# Designing a nanobody against UspA

The target is universal stress protein UspA from Halobacteria: MYDRILYPTDGSEGAEAALEHAIDHALQYDASLHVLYVVEETLPAMEAGAPDVLDALEERGQQVIEEARDRAVDAGVDSVQASVAAGSPYRQILTYAEDSETDLIVMGTHGRRGIDRYLLGSVAEKVVRTADCPVLTVRAQKAE

The starting nanobody, numbered sequentially like the target: EVQLVESGGGLVQAGGSLRLSCVASGITISDSFLAWYRQPPGNERDWVATILDDVILYADSVKGRFTVSRDNAKNTLYLQMNSLEPEDTATYYCWDVFRNIWGQGTLVTVSS

In silico complex, binder last:
Amino acid sequence: MYDRILYPTDGSEGAEAALEHAIDHALQYDASLHVLYVVEETLPAMEAGAPDVLDALEERGQQVIEEARDRAVDAGVDSVQASVAAGSPYRQILTYAEDSETDLIVMGTHGRRGIDRYLLGSVAEKVVRTADCPVLTVRAQKAE
Amino acid sequence: EVQLVESGGGLVQAGGSLRLSCVASGITISDSFLAWYRQPPGNERDWVATILDDVILYADSVKGRFTVSRDNAKNTLYLQMNSLEPEDTATYYCWDVFRNIWGQGTLVTVSS
């Protein structure tokens, strides 16, 4: 049913919960897994002259996609691609999905900006509303 | 409503140590992108340290002397400052990078 699965992540606990589901679906359908981390270029940190803050975000992004790729490969996913993109998260997710002919998006319900865990985060909400393929949203499990 | 409140500042002699706290409400520290900044008297704010998940970066001027940590149960970010020098005198702020929210700051004065 699915040949190409997109897993967008910002490295948050919400996104990490979705990775297990993305790997499981890639294995079940013998699909390729695409890991995407988006570096948001419009952070207020840019205006504060905080290049070292952006260094932390980039360093974490590389760590996140490497760990996700390694977990997927170790679990037996035959085709894993990992990419970093810059820009608006929802726009980059949708553009990547169109360009790669993604059949399924698996993502968390909330990112790092989420305050209320009862509501769908703004990125996930926009992706669900506008994607041309099914979207599987995964709520983070309580860490306690 | 998101709030960050710094505390722990004070007067300390050169060579001494001090631990600053930043207590957060309305957010979860463990999933937040946070930084410590400082503003010396009459100067601009300078970056001190950044924490995102397990990535911690320090300014060269504080590397090896300052340590960032957090206590998730208390929703608190810490800055442990050792081997303090007069040049470390500043108001110290914590900052939520994604939300662009600053605390009110806590004054650290290092004397000879």
């Amino acid at each position: 049913m699915y040949d190409r699965i997109l897993y967008p992540t910002d490295g948050s606990e919400g996104a990490e919960a979705a990775l297990e589901h993305a790997i499981d679906h890639a294995l079940q359908y013998d699909a390729s897994l695409h890991v995407l981390y988006v570096v948001e270029e419009t952070l207020p940190a840019m205006e504060a002259g905080a290049p070292d803050v952006l260094d932390a975000l980039e360093e974490r992004g590389q760590q996140v996609i490497e760990e996700a790729r390694d977990r997927a490969v170790d679990a037996g996913v035959d085709s894993v691609q990992a990419s970093v993109a810059a820009g608006s998260p929802y726009r980059q997710i949708l553009t990547y999905a169109e360009d790669s002919e993604t059949d399924l998006i698996v993502m968390g319900t909330h990112g790092r900006r989420g305050i209320d865990r009862y509501l769908l985060g703004s990125v996930a909400e926009k992706v669900v509303r506008t994607a041309d393929c099914p979207v599987l949203t995964v709520r983070a499990q309580k860490a306690e | 409503e998101v709030q960050l409140v710094e505390s722990g500042g004070g007067l300390v002699q050169a060579g001494g140590s001090l631990r600053l706290s930043c207590v957060a409400s309305g957010i979860t520290i463990s999933d937040s992108f946070l930084a410590w900044y400082r503003q010396p008297p009459g100067n601009e704010r300078d970056w001190v340290a950044t924490i995102l998940d397990d990535v911690i970066l320090y300014a060269d001027s504080v590397k090896g002397r300052f340590t960032v940590s957090r206590d998730n149960a208390k929703n608190t970010l810490y800055l442990q400052m050792n081997s303090l020098e007069p040049e470390d005198t500043a108001t110290y702020y914590c900052w939520d990078v994604f939300r662009n929210i600053w605390g009110q700051g806590t004054l650290v004065t290092v004397s000879s």

All structures and binding effects described here come from computation, and none has been measured.

## Trial 1: F98L, N100Q

In the binder's CDR3, F98 rests against target L43, L57, R112 and R113, and N100 meets target P44. With both mutations, predicted affinity decreases sharply and no reliable complex emerges. Leucine may cover too little of the ring's patch, though N100Q could equally be responsible.

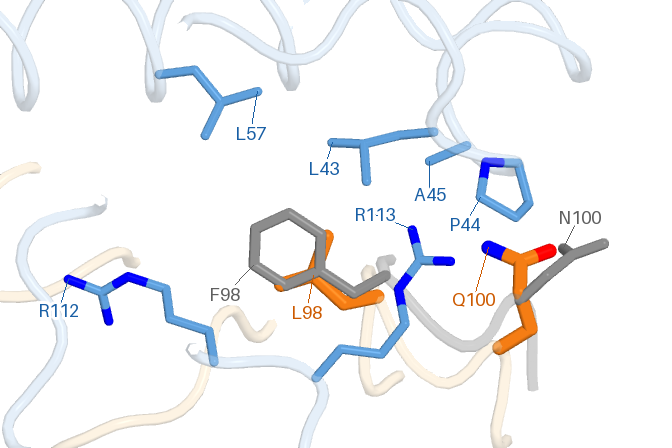
F98L and N100Q near target L43, P44 and R112, with old side chains gray, new ones orange and target residues blue. Each close-up shows one of several predicted models, with close polar atoms joined by dashes; the description keeps to bonds found in a majority of the models.

## Trial 2: F33G, W95G

F33 in CDR1 covers the target's helical V53, A56 and L57, while W95 in CDR3 contacts target A45. The modelled interaction gets much weaker, leaving the placement uncertain. Removing two aromatic side chains probably strips away nonpolar surface and loosens the binder.

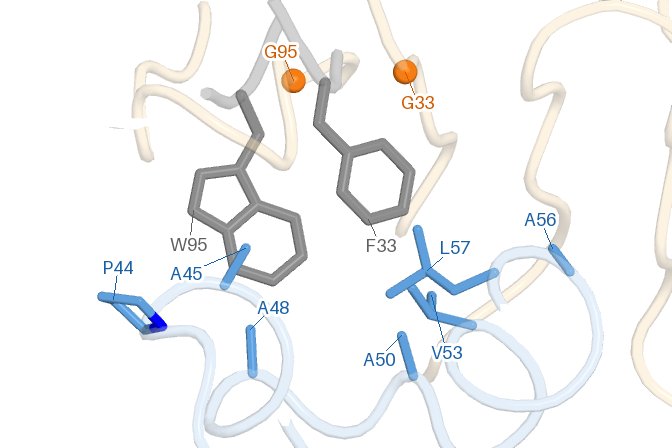
F33G and W95G with target A45, V53, A56 and L57.

## Trial 3: S30K, D31E

In CDR1, S30 only grazes target E13. D31 contacts target S12, hydrogen-bonds with E13 and R112 through backbone atoms, and forms a salt bridge with R112. Predicted affinity increases, and this pair enters the baseline.

K30 makes a salt bridge with E13. E31 keeps the hydrogen bonds and packs against E13, but loses the R112 bridge and brings like charges together. The lysine is the likelier benefit, although neither mutation is tested alone.

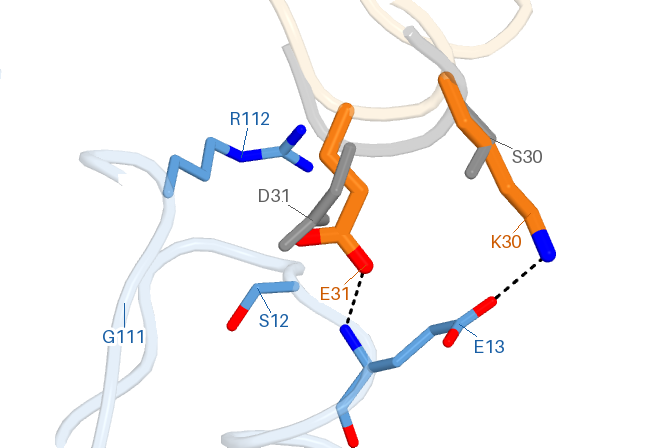
S30K and D31E beside target S12, E13 and R112.

## Trial 4: F33Y, A35E, R99A, N100L

Binder F33 lies on the target helix, A35 brushes target V53, R99 skims target R112 to G114, and N100 touches P44. A large decrease in predicted affinity follows, with no dependable pose. Placing glutamate beside a nonpolar valine is one plausible cost among the four.

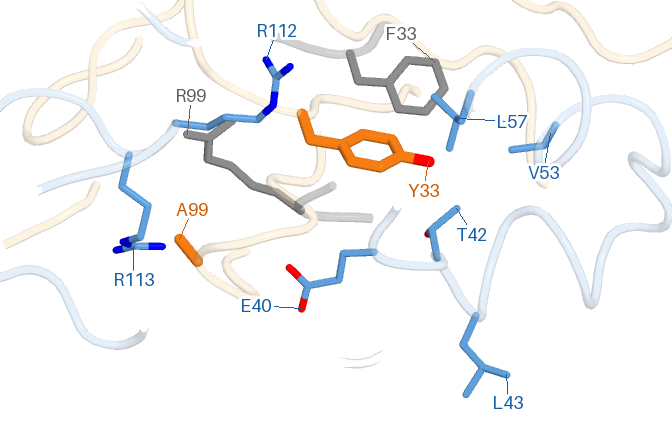
F33Y and R99A with target V53, L57, R112 and R113.

## Trial 5: L52V, V55L

In CDR2, L52 contacts target L57, R60 and R112, and V55 contacts target A56, E59 and R60. Conservative as the mutations are, the modelled interaction gets far weaker. There is no trustworthy structure to explain why.

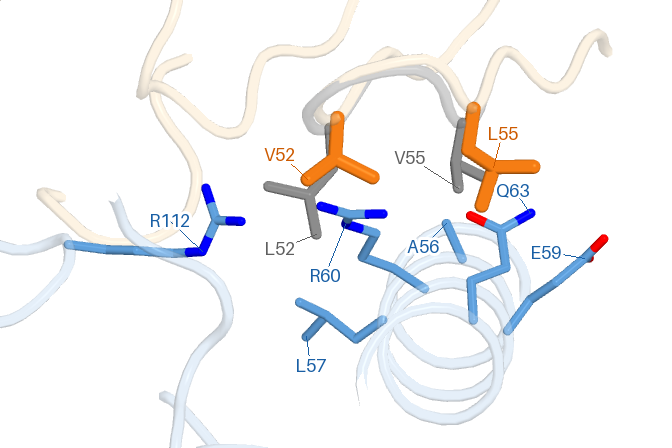
L52V and V55L near target A56, L57, E59 and R60.

## Trial 6: F33M, D54R, V55A, N100M

Binder F33 and V55 share the target helix, D54 lies at the fringe of target R60 and Q63, and N100 meets P44. Predicted affinity decreases steeply, and the binder finds no clear position. R54 might repel R60, while the mutations at 33 and 55 could thin the packing.

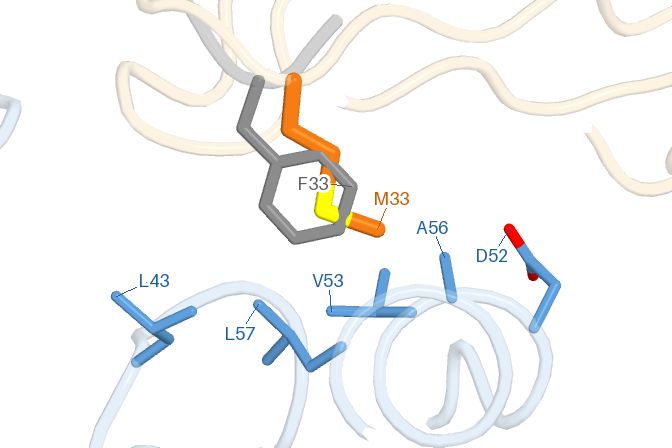
F33M beside target V53, A56 and L57.

## Trial 7: L52V, F98Y

Binder L52 reaches target L57, R60 and R112; F98, in this baseline, touches target L43 and R112. The modelled interaction gets much weaker, without a credible pose. L52V is shared with trial 5, which makes it a suspect in this background, but it is never isolated.

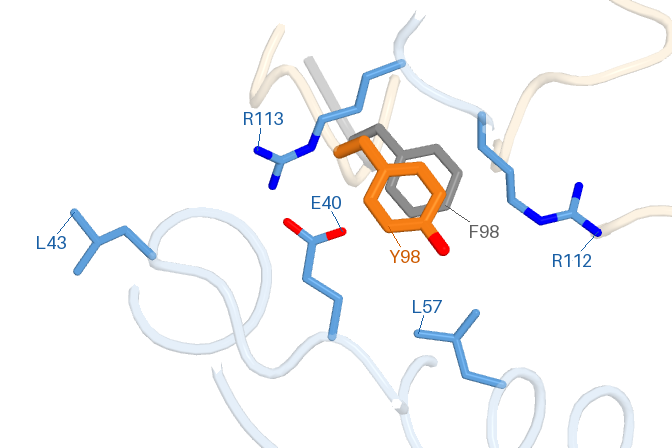
F98Y near target E40, L43 and R112.

## Trial 8: T50Q, V97A

T50 in CDR2 and V97 in CDR3 both lean on target V53. Here predicted affinity decreases greatly, and the complex is unresolved. Glutamine may be too long and polar for this spot, and alanine too short to reach it.

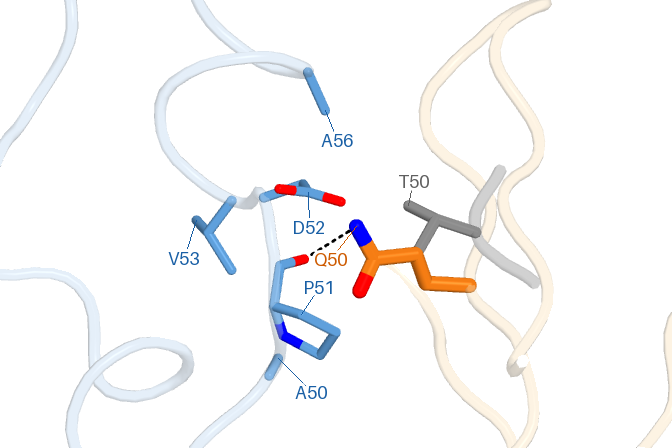
T50Q with target D52, V53 and A56.

## Trial 9: T50K, D53Y, F98M, R99Q

Binder T50 touches target V53, and binder D53 forms salt bridges with R60 and R112. F98 contacts target L43 and R112, with R99 loosely alongside. The result is a far weaker modelled interaction and no convincing placement. Tyrosine cannot replace the two salt bridges, a likely penalty among several.

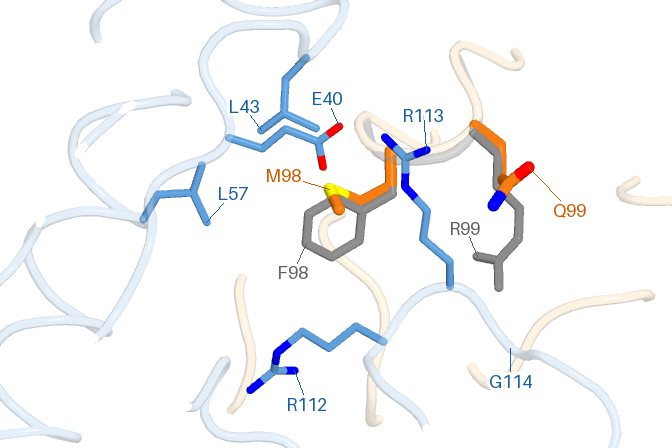
F98M and R99Q laid onto the earlier design's pose, near target L43, R112 and R113.

## Trial 10: D54S, L57F

In CDR2, D54 is marginally in contact with target R60 and Q63, and binder L57 packs against target D55 and A56. Predicted affinity decreases, so the baseline stands.

S54 gains a hydrogen bond to Q63, and F57 extends to E59. Extra contacts are not enough, perhaps because a negative charge near R60 is lost and the ring sits between acidic residues.

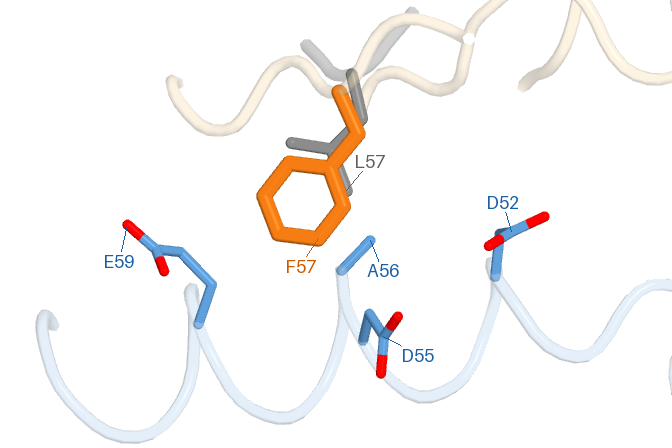
L57F with target D55, A56 and E59.

## Trial 11: F33V, V55L, L57K, F98Y

Binder F33, V55 and L57 together span the target helix from V53 to R60, while F98 contacts target L43 and R112. The modelled interaction gets stronger, and all four mutations carry forward.

K57 forms a salt bridge with target E59, plausibly suiting this acidic stretch better than a hydrophobe. V33 retains only target L57, L55 keeps valine's partners, Y98 adds E40, and R99 settles against R113. Credit cannot be divided, but V55L and F98Y, both in earlier losing pairs, are tolerated here.

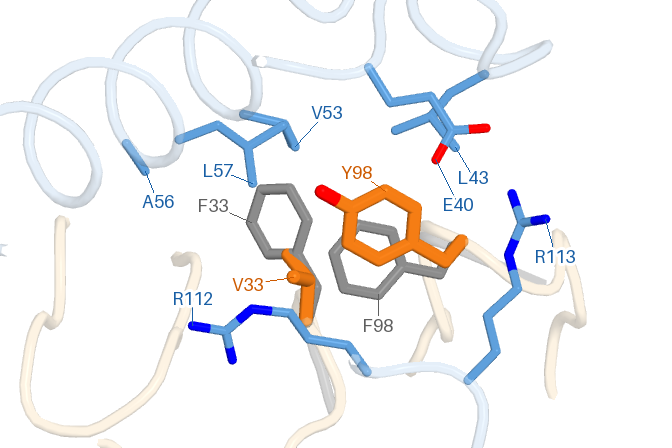
F33V and F98Y with target E40, L43, L57 and R112.

## Trial 12: L55K, V97F, Y98I, N100V

Binder L55 lies across target A56, E59 and R60. In CDR3, V97 touches target V53, Y98 touches E40, L43 and R112, and N100 touches P44. Predicted affinity decreases drastically, with no reliable arrangement. F97 might crowd V53, or K55 might repel R60.

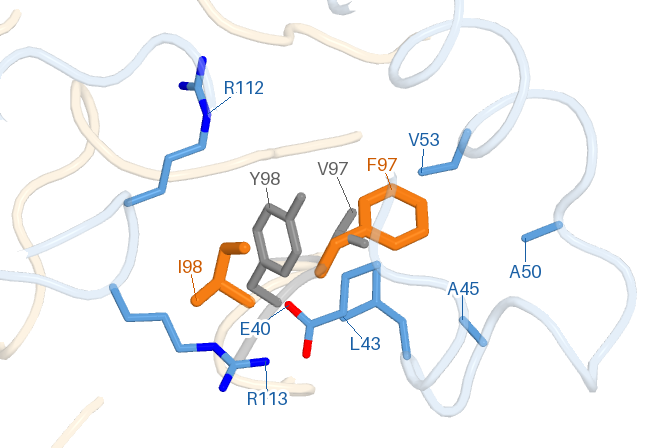
V97F and Y98I laid onto the earlier design's pose, near target L43, V53 and R112.

## Trial 13: E31G, D53G

Binder E31 contacts target S12 and E13 and hydrogen-bonds with E13 and R112, while binder D53 bridges R60 and R112. With two glycines the modelled interaction gets much weaker, and the pose is uncertain. Lost charge pairing and more flexible loops probably both contribute.

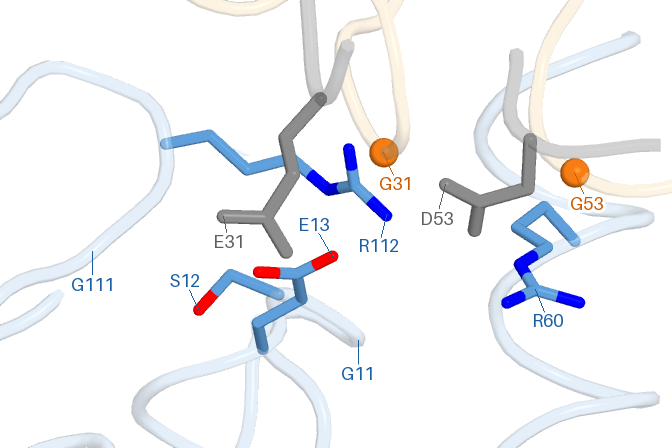
E31G and D53G near target E13, R60 and R112.

## Trial 14: L52V, Y98T

Binder L52 contacts target L57, R60 and R112, and Y98 contacts target E40, L43 and R112. Predicted affinity increases, making this the baseline.

V52 lets go of R112, and T98 gives up E40 and L43 to lie against R112 and R113. Elsewhere, binder Y37 gains target V53, and K57 packs against E59. The smaller side chains may let the binder reseat. Since L52V appeared in two large losses, its effect seems to depend on the rest of the sequence.

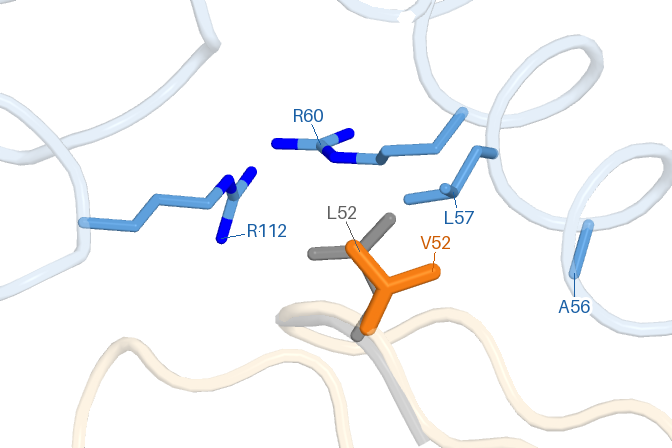
L52V beside target L57, R60 and R112.

## Trial 15: V52I, L55V, T98F, R99N

Binder V52 and L55 flank target R60. T98 rests on R112 and R113, and R99 packs against R113 and hydrogen-bonds to its backbone. The modelled interaction gets weaker.

I52 reaches R112, V55 adds A56, F98 spreads across E40, L43 and L57 of the target, and N99 preserves the hydrogen bond. Binder T50 gains V53, but the Y37 contact with V53 and E31 packing on R112 disappear. Added bulk may shift the binder, though the contacts give no clear explanation.

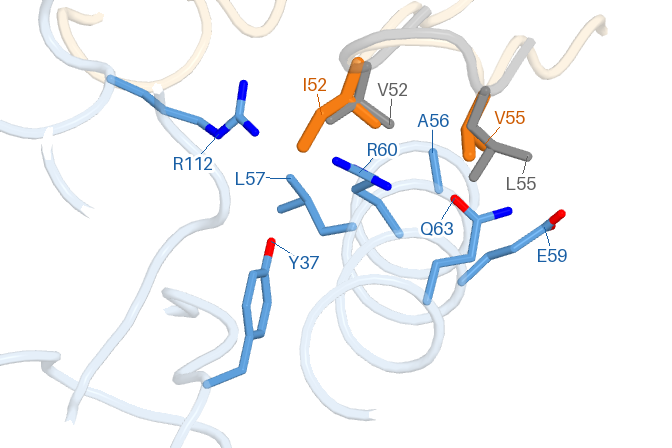
V52I and L55V with target A56, E59, R60 and R112.

## Trial 16: T50D, R99K

Binder T50 now rests on target A56, and R99 holds R113 by packing and a backbone hydrogen bond. There is a large decrease in predicted affinity.

D50 sits against nonpolar V53, probably a poor home for a carboxylate. K99 keeps the positive charge but loses the hydrogen bond and most contact, suggesting that charge alone is insufficient.

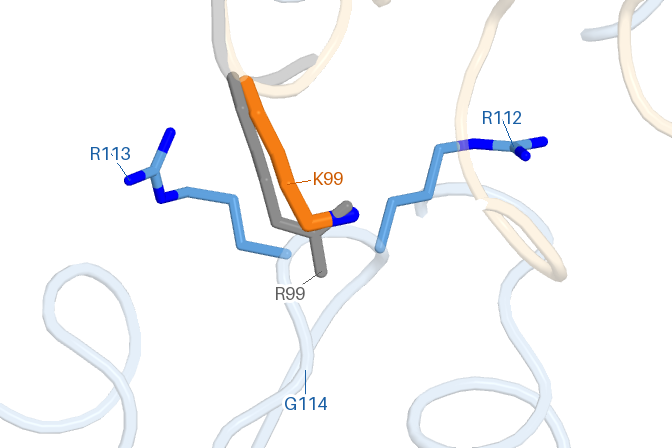
R99K near target R112, R113 and G114.

## Trial 17: A35L, R99Y

Binder A35 is just within reach of target V53, while R99 engages R113. The modelled interaction gets far weaker.

L35 packs against V53 and binder W47 gains a hydrogen bond to target D52, but binder E31, Y37 and T50 each lose a packing contact. Y99 hardly meets R113. The leucine may wedge the surfaces apart just as the R113 hydrogen bond is lost.

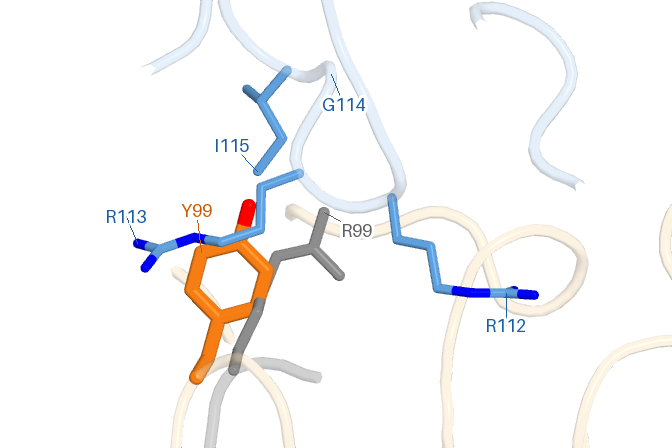
R99Y beside target R112, R113 and G114.

## Trial 18: E31R, R99L

Binder E31 packs against target S12, E13 and R112, hydrogen-bonding with the last two, and R99 binds the R113 backbone. Predicted affinity decreases, and the baseline is unchanged.

R31 retains only a glancing contact with R112, possibly because the two arginines repel. L99 still packs against R113 but makes no hydrogen bond.

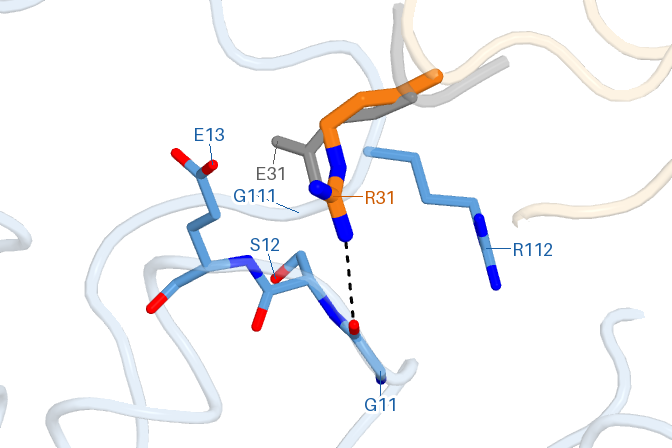
E31R with target S12, E13 and R112.

## What the target wants

The best design comes from trial 14 and carries S30K, D31E, F33V, L52V, V55L, L57K and F98T. Its predicted affinity is far higher than the start's, and its interface is confidently modelled.

Final sequence: EVQLVESGGGLVQAGGSLRLSCVASGITIKESVLAWYRQPPGNERDWVATIVDDLIKYADSVKGRFTVSRDNAKNTLYLQMNSLEPEDTATYYCWDVTRNIWGQGTLVTVSS

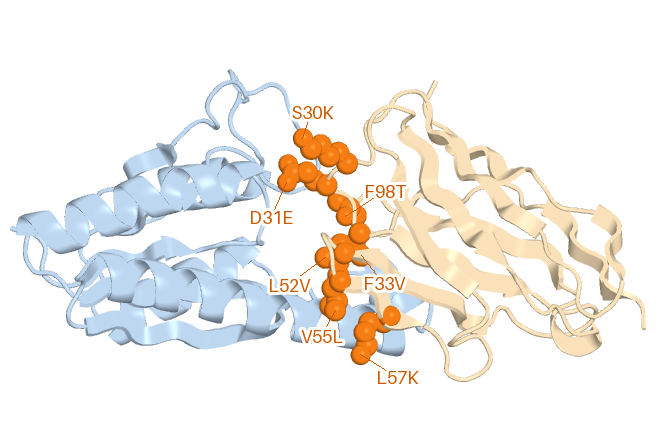
The final complex, with the target pale blue, the binder pale orange and side chains that differ from the start as orange spheres.

The predictions favor matched charges around a compact, largely nonpolar center, though every mutation was tested in combination. On the binder, lysines at 30 and 57 pair with target E13 and E59, and aspartate at 53 bridges R60 and R112. Position 31 suits an acidic residue that hydrogen-bonds with E13 and R112, and arginine at 99 holds the R113 backbone.

Against the target helix from V53 to R60, the models favor modest, uncharged side chains: binder V33, T50, V52, L55 and V97, supported by Y37 and W47. Binder W95 and N100 cover the region around target P44, and a small threonine suffices at 98.

The predictions argue against charges facing target V53, glycines at contact positions, and losing binder D53 or the hydrogen bonds at 31 and 99. Bulk that merely adds contacts does not reliably strengthen the modelled interaction.